# Design review of a minibinder against UPF0235 protein GXY02_03690

The target was UPF0235 protein GXY02_03690 from an Actinomycetota bacterium.

Target sequence, possibly one domain of the protein: MTQTRDGGLSLAVWVTPGAQRSALAGVVDGRLRVRLAAPPVEGRANAELVRFVAQELRVTPRAVSLSAGGRSRRKLLHVAGVTLDDARRRLGL

Starting binder sequence: QISIDDFEISARVSDDGAIVFSFSVEGEKYSSYPSFKKFFKKHPELFDAFLELAEKKFLEAAEEGFEDEEDAEEAASDTKYILIEAVNQ

Predicted starting complex, target first:
């Protein structure tokens, strides 16, 4: 998790879709693990990831974007309007 | 009497990285985690053998759908444990 030049946040995650509820699942090898309550249908897991991260960081969903990952379970998110210190506190890191 | 050889499992990777799967047995198709739970509560003796077969199918699908072999292995394992959690709830 790193601060970007524009003052936002770059967040690397590993996603596990199909969980009963969305939840943070710790950090492994420097990557945040996220369980997602999303049925395995087109576009639902990525949308839930954006929604859940926005909720946890207390930003609007429009502040969260998927920078990389697409089909991969390795996702890279950009989050506007949150500092690294605030993000660590809000994610329990 | 249902045998593990009677199962037909289909799996694929969705556009956002989920492993989507279903199975058919005795002419019935099961395609949701609640339906998997219902089936294996009725047939608990088949679950361990099914998990072994399903994980092989998850890995085959993941190897085709993901670029990275290690990611495919982890995704298949993740999906196996999601299934275990769903059935044992």

Every structure here was computed, and every binding outcome was inferred from those models without measurement.

## Ala18Asp and Phe21Tyr

Introducing Ala18Asp and Phe21Tyr into the binder's second strand produced a large predicted gain. Ala18 had rested against target Pro17 and Pro40. Asp18 kept the Pro17 contact, reached target Gly43 and Ala45, and hydrogen-bonded to the backbone of Arg44 and Ala45. A target helix begins there, and the exposed backbone NH groups at a helix start generally suit a carboxylate.

Binder Phe21 had made no lasting contact, whereas Tyr21 lay against target Pro40 and formed a main-chain hydrogen bond with it. Binder Val20 also gained contacts with target Val41 and Glu42. The credit could not be divided between the mutations, and both were carried forward as the baseline.

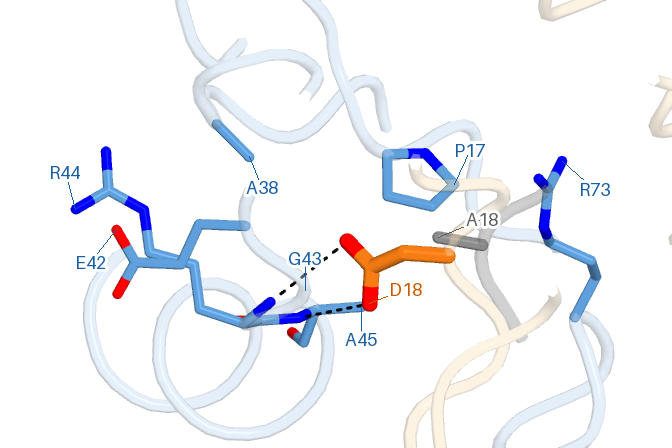
Ala18Asp is shown with the old side chain in gray, the new one in orange, and target residues including Pro17, Gly43, Arg44 and Ala45 in blue. Only one of the repeated predictions is pictured each time, with dashes for its possible hydrogen bonds; the text counts only contacts that most of the models share.

## Asp18Thr and Phe36Gln

The predicted effect of Asp18Thr with Phe36Gln was strongly negative. Binder Thr18 touched target Pro17 and Pro40, as alanine had, and lacked the hydrogen bonds to Arg44 and Ala45. In the binder's first helix, Gln36 gave up the contact that phenylalanine had made with target Pro40. Binder Asp16 also lost its hydrogen bonds to target Asn46. A hydroxyl seemed a poor substitute for the carboxylate, although removing the aromatic ring may have contributed.

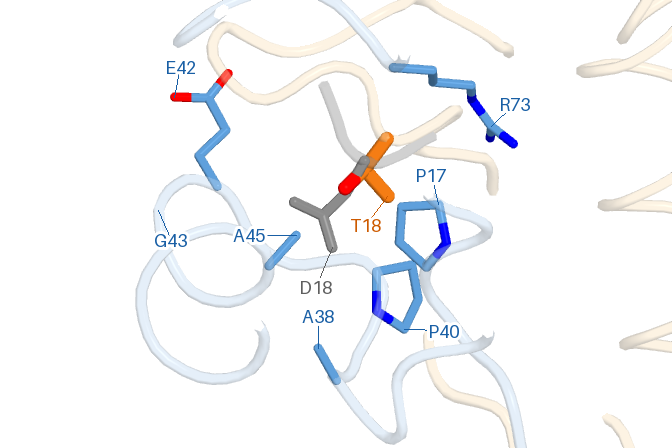
Asp18Thr is shown with target Pro17, Pro40, Gly43 and Ala45.

## Ile82Leu and Glu85Ile

Ile82Leu and Glu85Ile, both in the binder's third helix, caused a large predicted loss. Ile82 had fitted against target Thr16, Gly18 and Ala19, but leucine, which branches farther from the backbone, reached only Gly18. Ile85 could not replace the glutamate's salt bridge to target Arg35, and binder Asp78 lost its hydrogen bond to target Trp14. Poorer fit and the missing charge pair were both plausible causes.

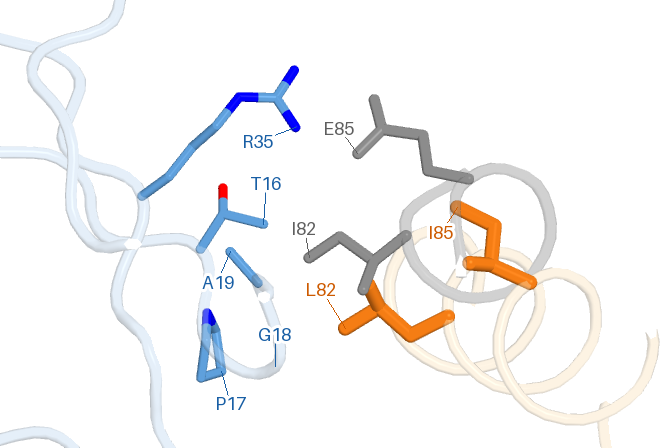
Ile82Leu and Glu85Ile appear with target Thr16, Gly18, Ala19 and Arg35.

## Asp18Val and Tyr21Leu

A large predicted loss followed Asp18Val with Tyr21Leu. The variant could not be placed reliably on the target, so only the baseline contacts offered clues. Valine cannot accept the hydrogen bonds that binder Asp18 took from target Arg44 and Ala45, and leucine offers target Pro40 no aromatic face.

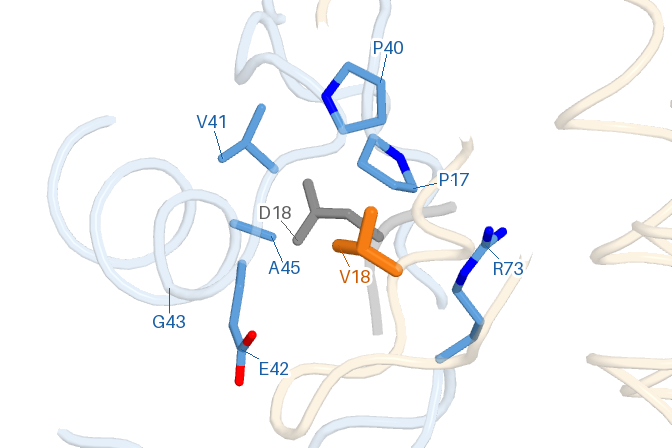
Asp18Val is drawn with target Pro17, Pro40, Gly43 and Ala45.

## Ser14Gln and Asp18Phe

Combining Ser14Gln with Asp18Phe had a strongly negative predicted effect and left the binding geometry uncertain. Ser14, in the binder's first strand, had bonded to target Arg71 through its backbone, which glutamine could in principle still do. The likelier problem was Phe18, a bulky nonpolar group replacing the carboxylate at the start of the target helix.

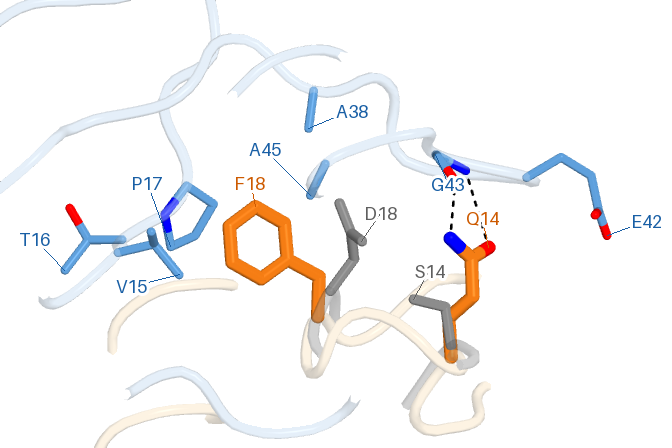
Asp18Phe and Ser14Gln are shown with target Val15, Pro17, Glu42 and Ala45.

## Asp16Trp and Ile19Leu

The variant carrying Asp16Trp and Ile19Leu showed a large predicted loss, with no dependable model of the complex. Asp16, in the loop between the binder's first two strands, had hydrogen-bonded to the backbone of target Ala45 and Asn46 and to the Asn46 side chain. Tryptophan probably could not sustain that compact polar network. Binder Ile19 had only grazed target Pro40 and Arg73, making it the weaker suspect.

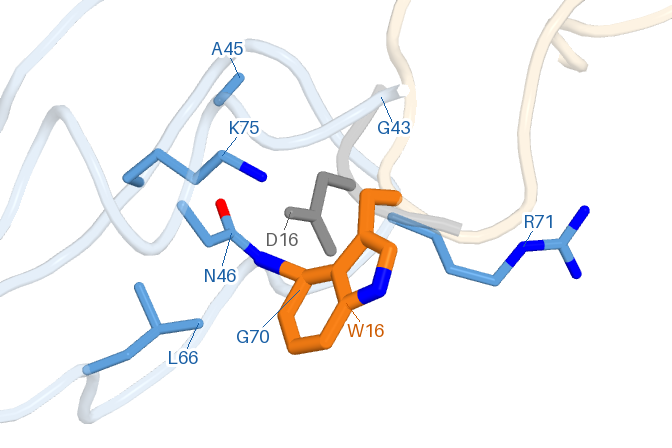
Asp16Trp appears with target Ala45, Asn46, Arg71 and Lys75.

## Asp16Asn and Tyr33Asp

Asp16Asn with Tyr33Asp brought a large predicted loss, and the binder's position became uncertain. Asparagine preserved the size of binder Asp16 but removed its charge beside the target helix. Tyr33, in the binder's first helix, had hydrogen-bonded to the backbone of target Gly18 and touched Gln20 and Pro40. Aspartate was probably too short to span those contacts.

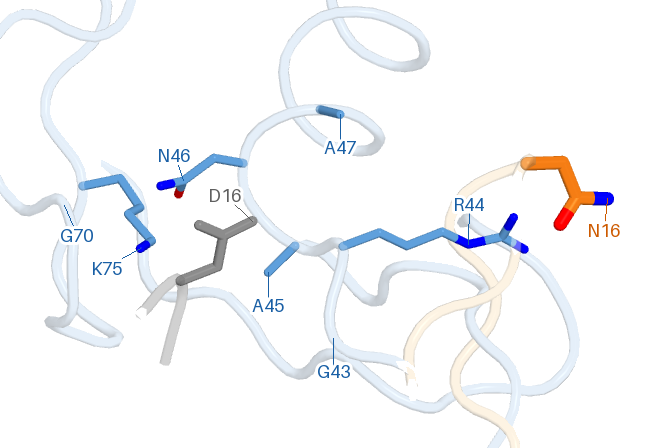
Asp16Asn is overlaid on the earlier design's pose, with target Arg44, Ala45, Asn46 and Lys75.

## Asp18Phe and Glu85Asp

For Asp18Phe with Glu85Asp, the predicted effect was strongly negative. Binder Phe18 made broad contact with target Val15, Thr16, Pro17, Leu36, Ala38, Ala45 and Arg73, but forfeited the aspartate's hydrogen bonds. The shorter acid at binder position 85 scarcely reached target Arg35, and binder Gly17 lost its main-chain hydrogen bond with target Arg71. The added packing apparently could not pay for the missing polar interactions.

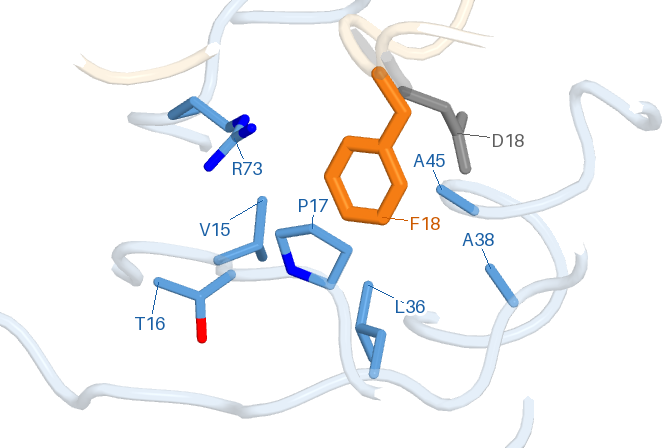
Asp18Phe is shown among target Val15, Pro17, Leu36, Ala38 and Arg73.

## Ser31Met and Gly65Tyr

Ser31Met and Gly65Tyr together gave a large predicted loss and no trustworthy bound arrangement. Binder Ser31 had touched target Val41 from a loop, while Gly65, at the end of the binder's second helix, had brushed target Arg71. Larger side chains may have crowded the interface or disturbed the binder's fold, but these sparse contacts did not explain the result.

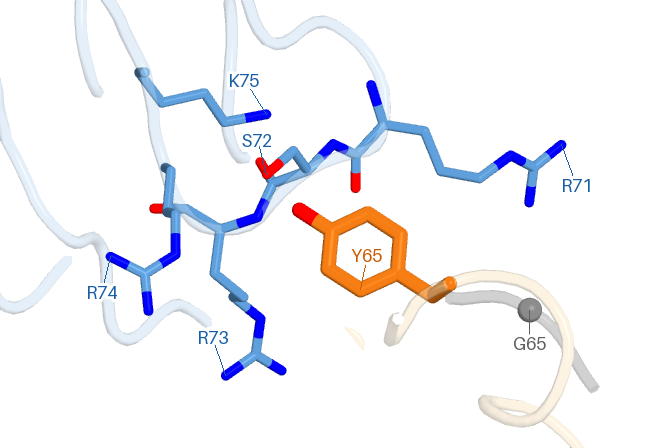
Gly65Tyr is superimposed on the earlier design's pose, with target Arg71 through Lys75.

## Tyr21Phe and Ser32Gly

The predicted loss from Tyr21Phe with Ser32Gly was large, and the complex could not be modelled with confidence. This variant restored the binder's original Phe21 while keeping Asp18, suggesting that tyrosine mattered near target Pro40. However, Tyr21 had hydrogen-bonded through its main chain, so the contacts revealed no role for its hydroxyl. Binder Ser32 had only skimmed Pro40, but glycine could have loosened its loop.

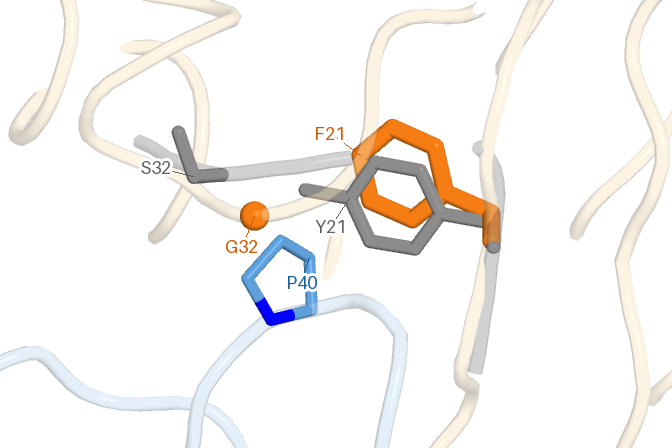
Tyr21Phe and Ser32Gly are laid onto the earlier design's pose, with target Pro40.

## Val13His and Ser32Val

Pairing Val13His with Ser32Val had a strongly negative predicted effect, and no reliable placement emerged. Val13, in the binder's first strand, had bonded to target Arg71 through its backbone, and binder Ser32 was peripheral. Neither side chain's contacts accounted for the loss. Valine favors strands, so removing it from one and adding it to a loop may have altered the binder's shape.

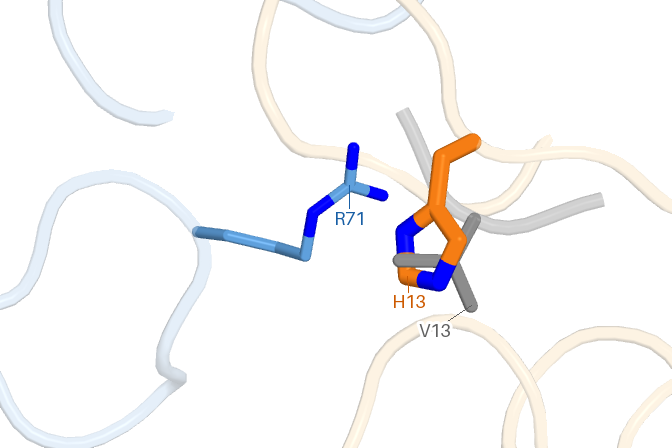
Val13His is overlaid on the earlier design's pose, with target Arg71.

## Ser14Asp and Asp16Asn

Ser14Asp with Asp16Asn led to a large predicted loss and an uncertain binding mode. The pair preserved the binder's net charge while moving an acid from position 16 to position 14. This suggested that the carboxylate's placement beside target Ala45 and Asn46 mattered more than overall charge, though Asp14 might also have destabilized the binder's strand.

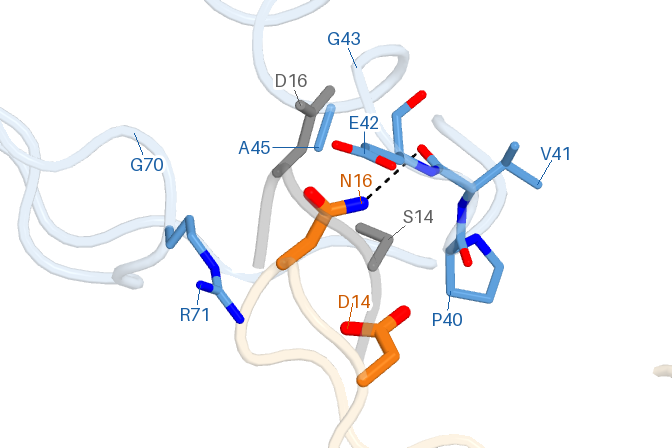
Asp16Asn and Ser14Asp appear with target Glu42, Gly43, Ala45 and Arg71.

## Asp16Asn and Asp18Asn

The double mutation Asp16Asn and Asp18Asn was strongly negative in its predicted effect, leaving no dependable bound model. Both binder aspartates had hydrogen-bonded to the target backbone between Arg44 and Asn46. Asparagine has nearly the same shape, but it is neutral and replaces an accepting oxygen with a donating NH2 group. This was the clearest sign that the site favored negative charge, although it did not separate the two positions.

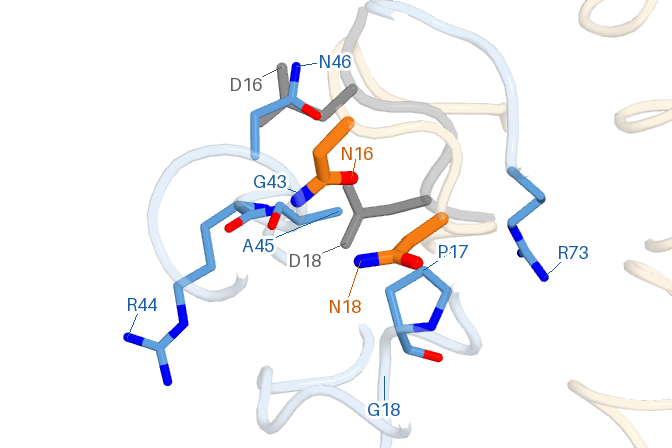
Asp16Asn and Asp18Asn are placed on the earlier design's pose, with target Pro17, Arg44, Ala45 and Asn46.

## Val13Thr and Tyr33Phe

Val13Thr and Tyr33Phe produced a large predicted loss, with the binder's orientation unresolved. Phenylalanine kept the ring at binder position 33 but lacked the hydroxyl that had bonded to target Gly18. Threonine kept valine's branched shape and could in principle retain the backbone bond to target Arg71. The missing hydroxyl was the more direct explanation, but added polarity at position 13 could not be excluded.

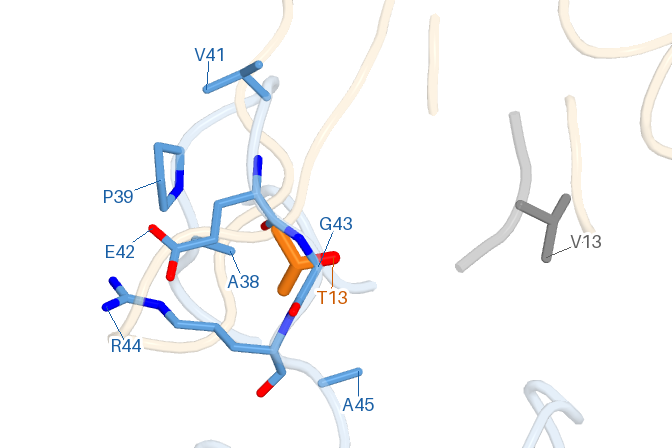
Val13Thr is superimposed on the earlier design's pose, with target Val41, Glu42, Gly43 and Arg44.

## Asp16Asn and Phe66Tyr

With Asp16Asn and Phe66Tyr, the predicted effect was strongly negative and the modelled placement unreliable. Phe66, in a binder loop, had lain against target Arg73, and tyrosine added a hydroxyl to that ring. Every variant containing Asp16Asn had fared poorly regardless of its partner mutation, which pointed to the lost charge without isolating it.

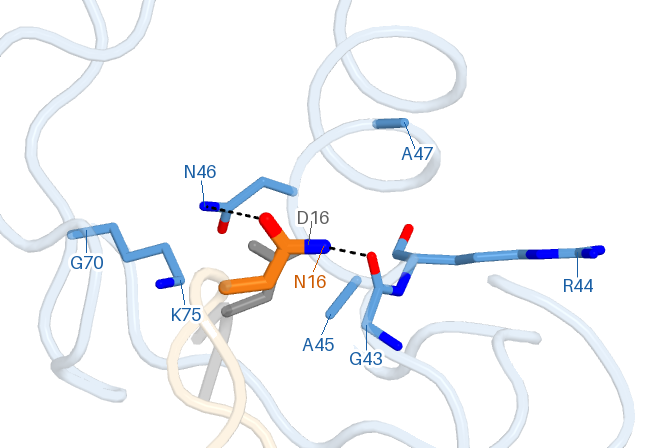
Asp16Asn is drawn with target Gly43 through Ala47 and Lys75.

## Glu45Asp and Asp71Glu

Glu45Asp with Asp71Glu yielded a predicted gain. Position 45, in the binder's second helix, had no persistent target contact before or after. In the third helix, binder Asp71 had touched target Trp14 and formed a salt bridge with Arg74. The longer Glu71 stayed against Trp14 and hydrogen-bonded to target Ser72 and the backbone of Arg73, while binder Asp68 took over the Arg74 salt bridge.

The extra reach probably explained the gain, though an indirect contribution from Glu45Asp remained possible. Both mutations joined the baseline.

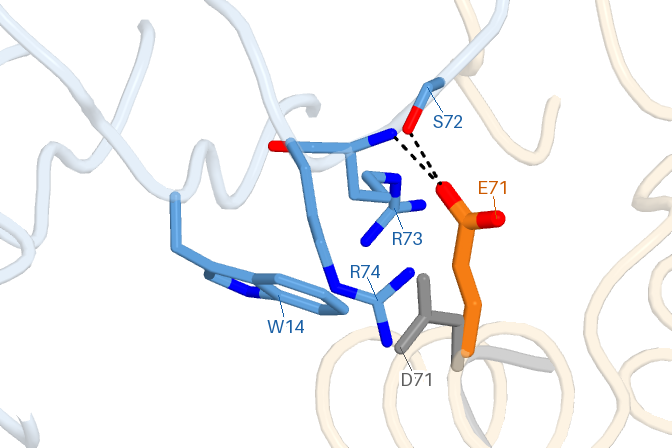
Asp71Glu is shown with target Trp14, Ser72, Arg73 and Arg74.

## Tyr21His and Glu71Ala

Against the updated baseline, Tyr21His with Glu71Ala caused a large predicted loss, and the variant could not be positioned with confidence. Alanine removed the binder carboxylate that had bonded to target Ser72 and Arg73. Histidine offered target Pro40 a smaller, more polar ring. Either change could have been responsible, and neither was kept.

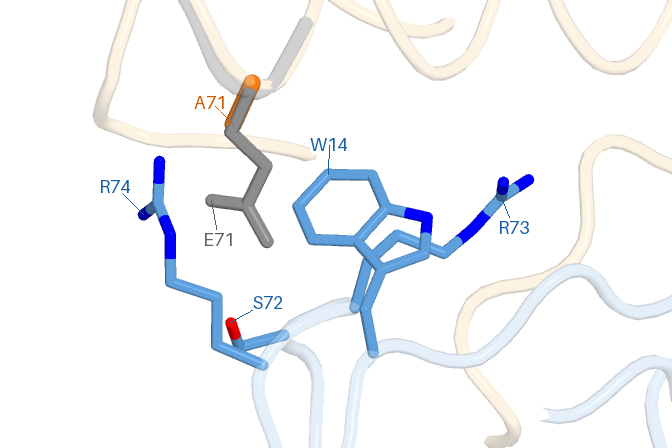
Glu71Ala is laid onto the earlier design's pose, with target Trp14, Ser72, Arg73 and Arg74.

## Ala18Asp, Phe21Tyr, Glu45Asp and Asp71Glu together

The best design carried these four mutations. It showed a large predicted gain over the starting binder and had a confidently modelled interface.

Final binder sequence: QISIDDFEISARVSDDGDIVYSFSVEGEKYSSYPSFKKFFKKHPDLFDAFLELAEKKFLEAAEEGFEDEEEAEEAASDTKYILIEAVNQ

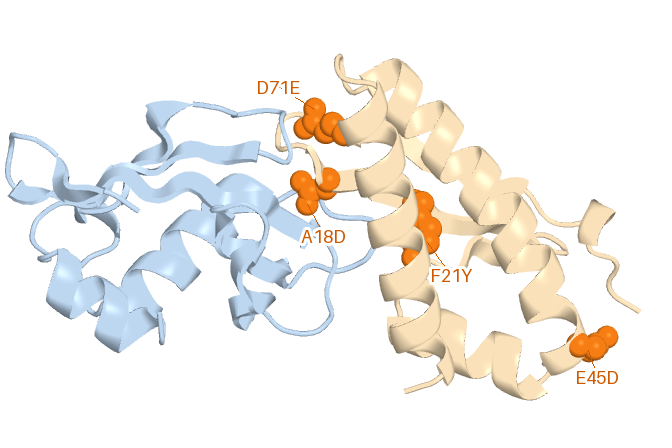
The whole final complex is shown with the target in pale blue, the binder in pale orange, and side chains that differ from the start as orange spheres.

## What the target wants from a binder

The predictions most consistently favored aspartates at binder positions 16 and 18, accepting hydrogen bonds from the target backbone at Arg44 through Asn46. Every variant that replaced either one showed a large predicted loss, whether the substitute was polar, aliphatic or aromatic.

Around target Pro40, the models favored the binder's aromatic Tyr21, Tyr33 and Phe36, with the Tyr33 hydroxyl reaching target Gly18. Along the binder's third helix and the preceding loop, acids met target arginines: Asp68 paired with Arg74, Glu74 with Arg33, Asp78 with Arg73, and Glu85 with Arg35. Glutamate's length appeared useful at binder positions 71 and 85, as did isoleucine's shape at position 82.

Because mutations came in pairs, these individual preferences remained inferences. Taken together, the predictions argued against neutralizing or moving the two aspartates, trading their hydrogen bonds for hydrophobic bulk, removing the tyrosine hydroxyls, shortening the glutamates at 71 and 85, or enlarging binder Ser31 and Gly65 together.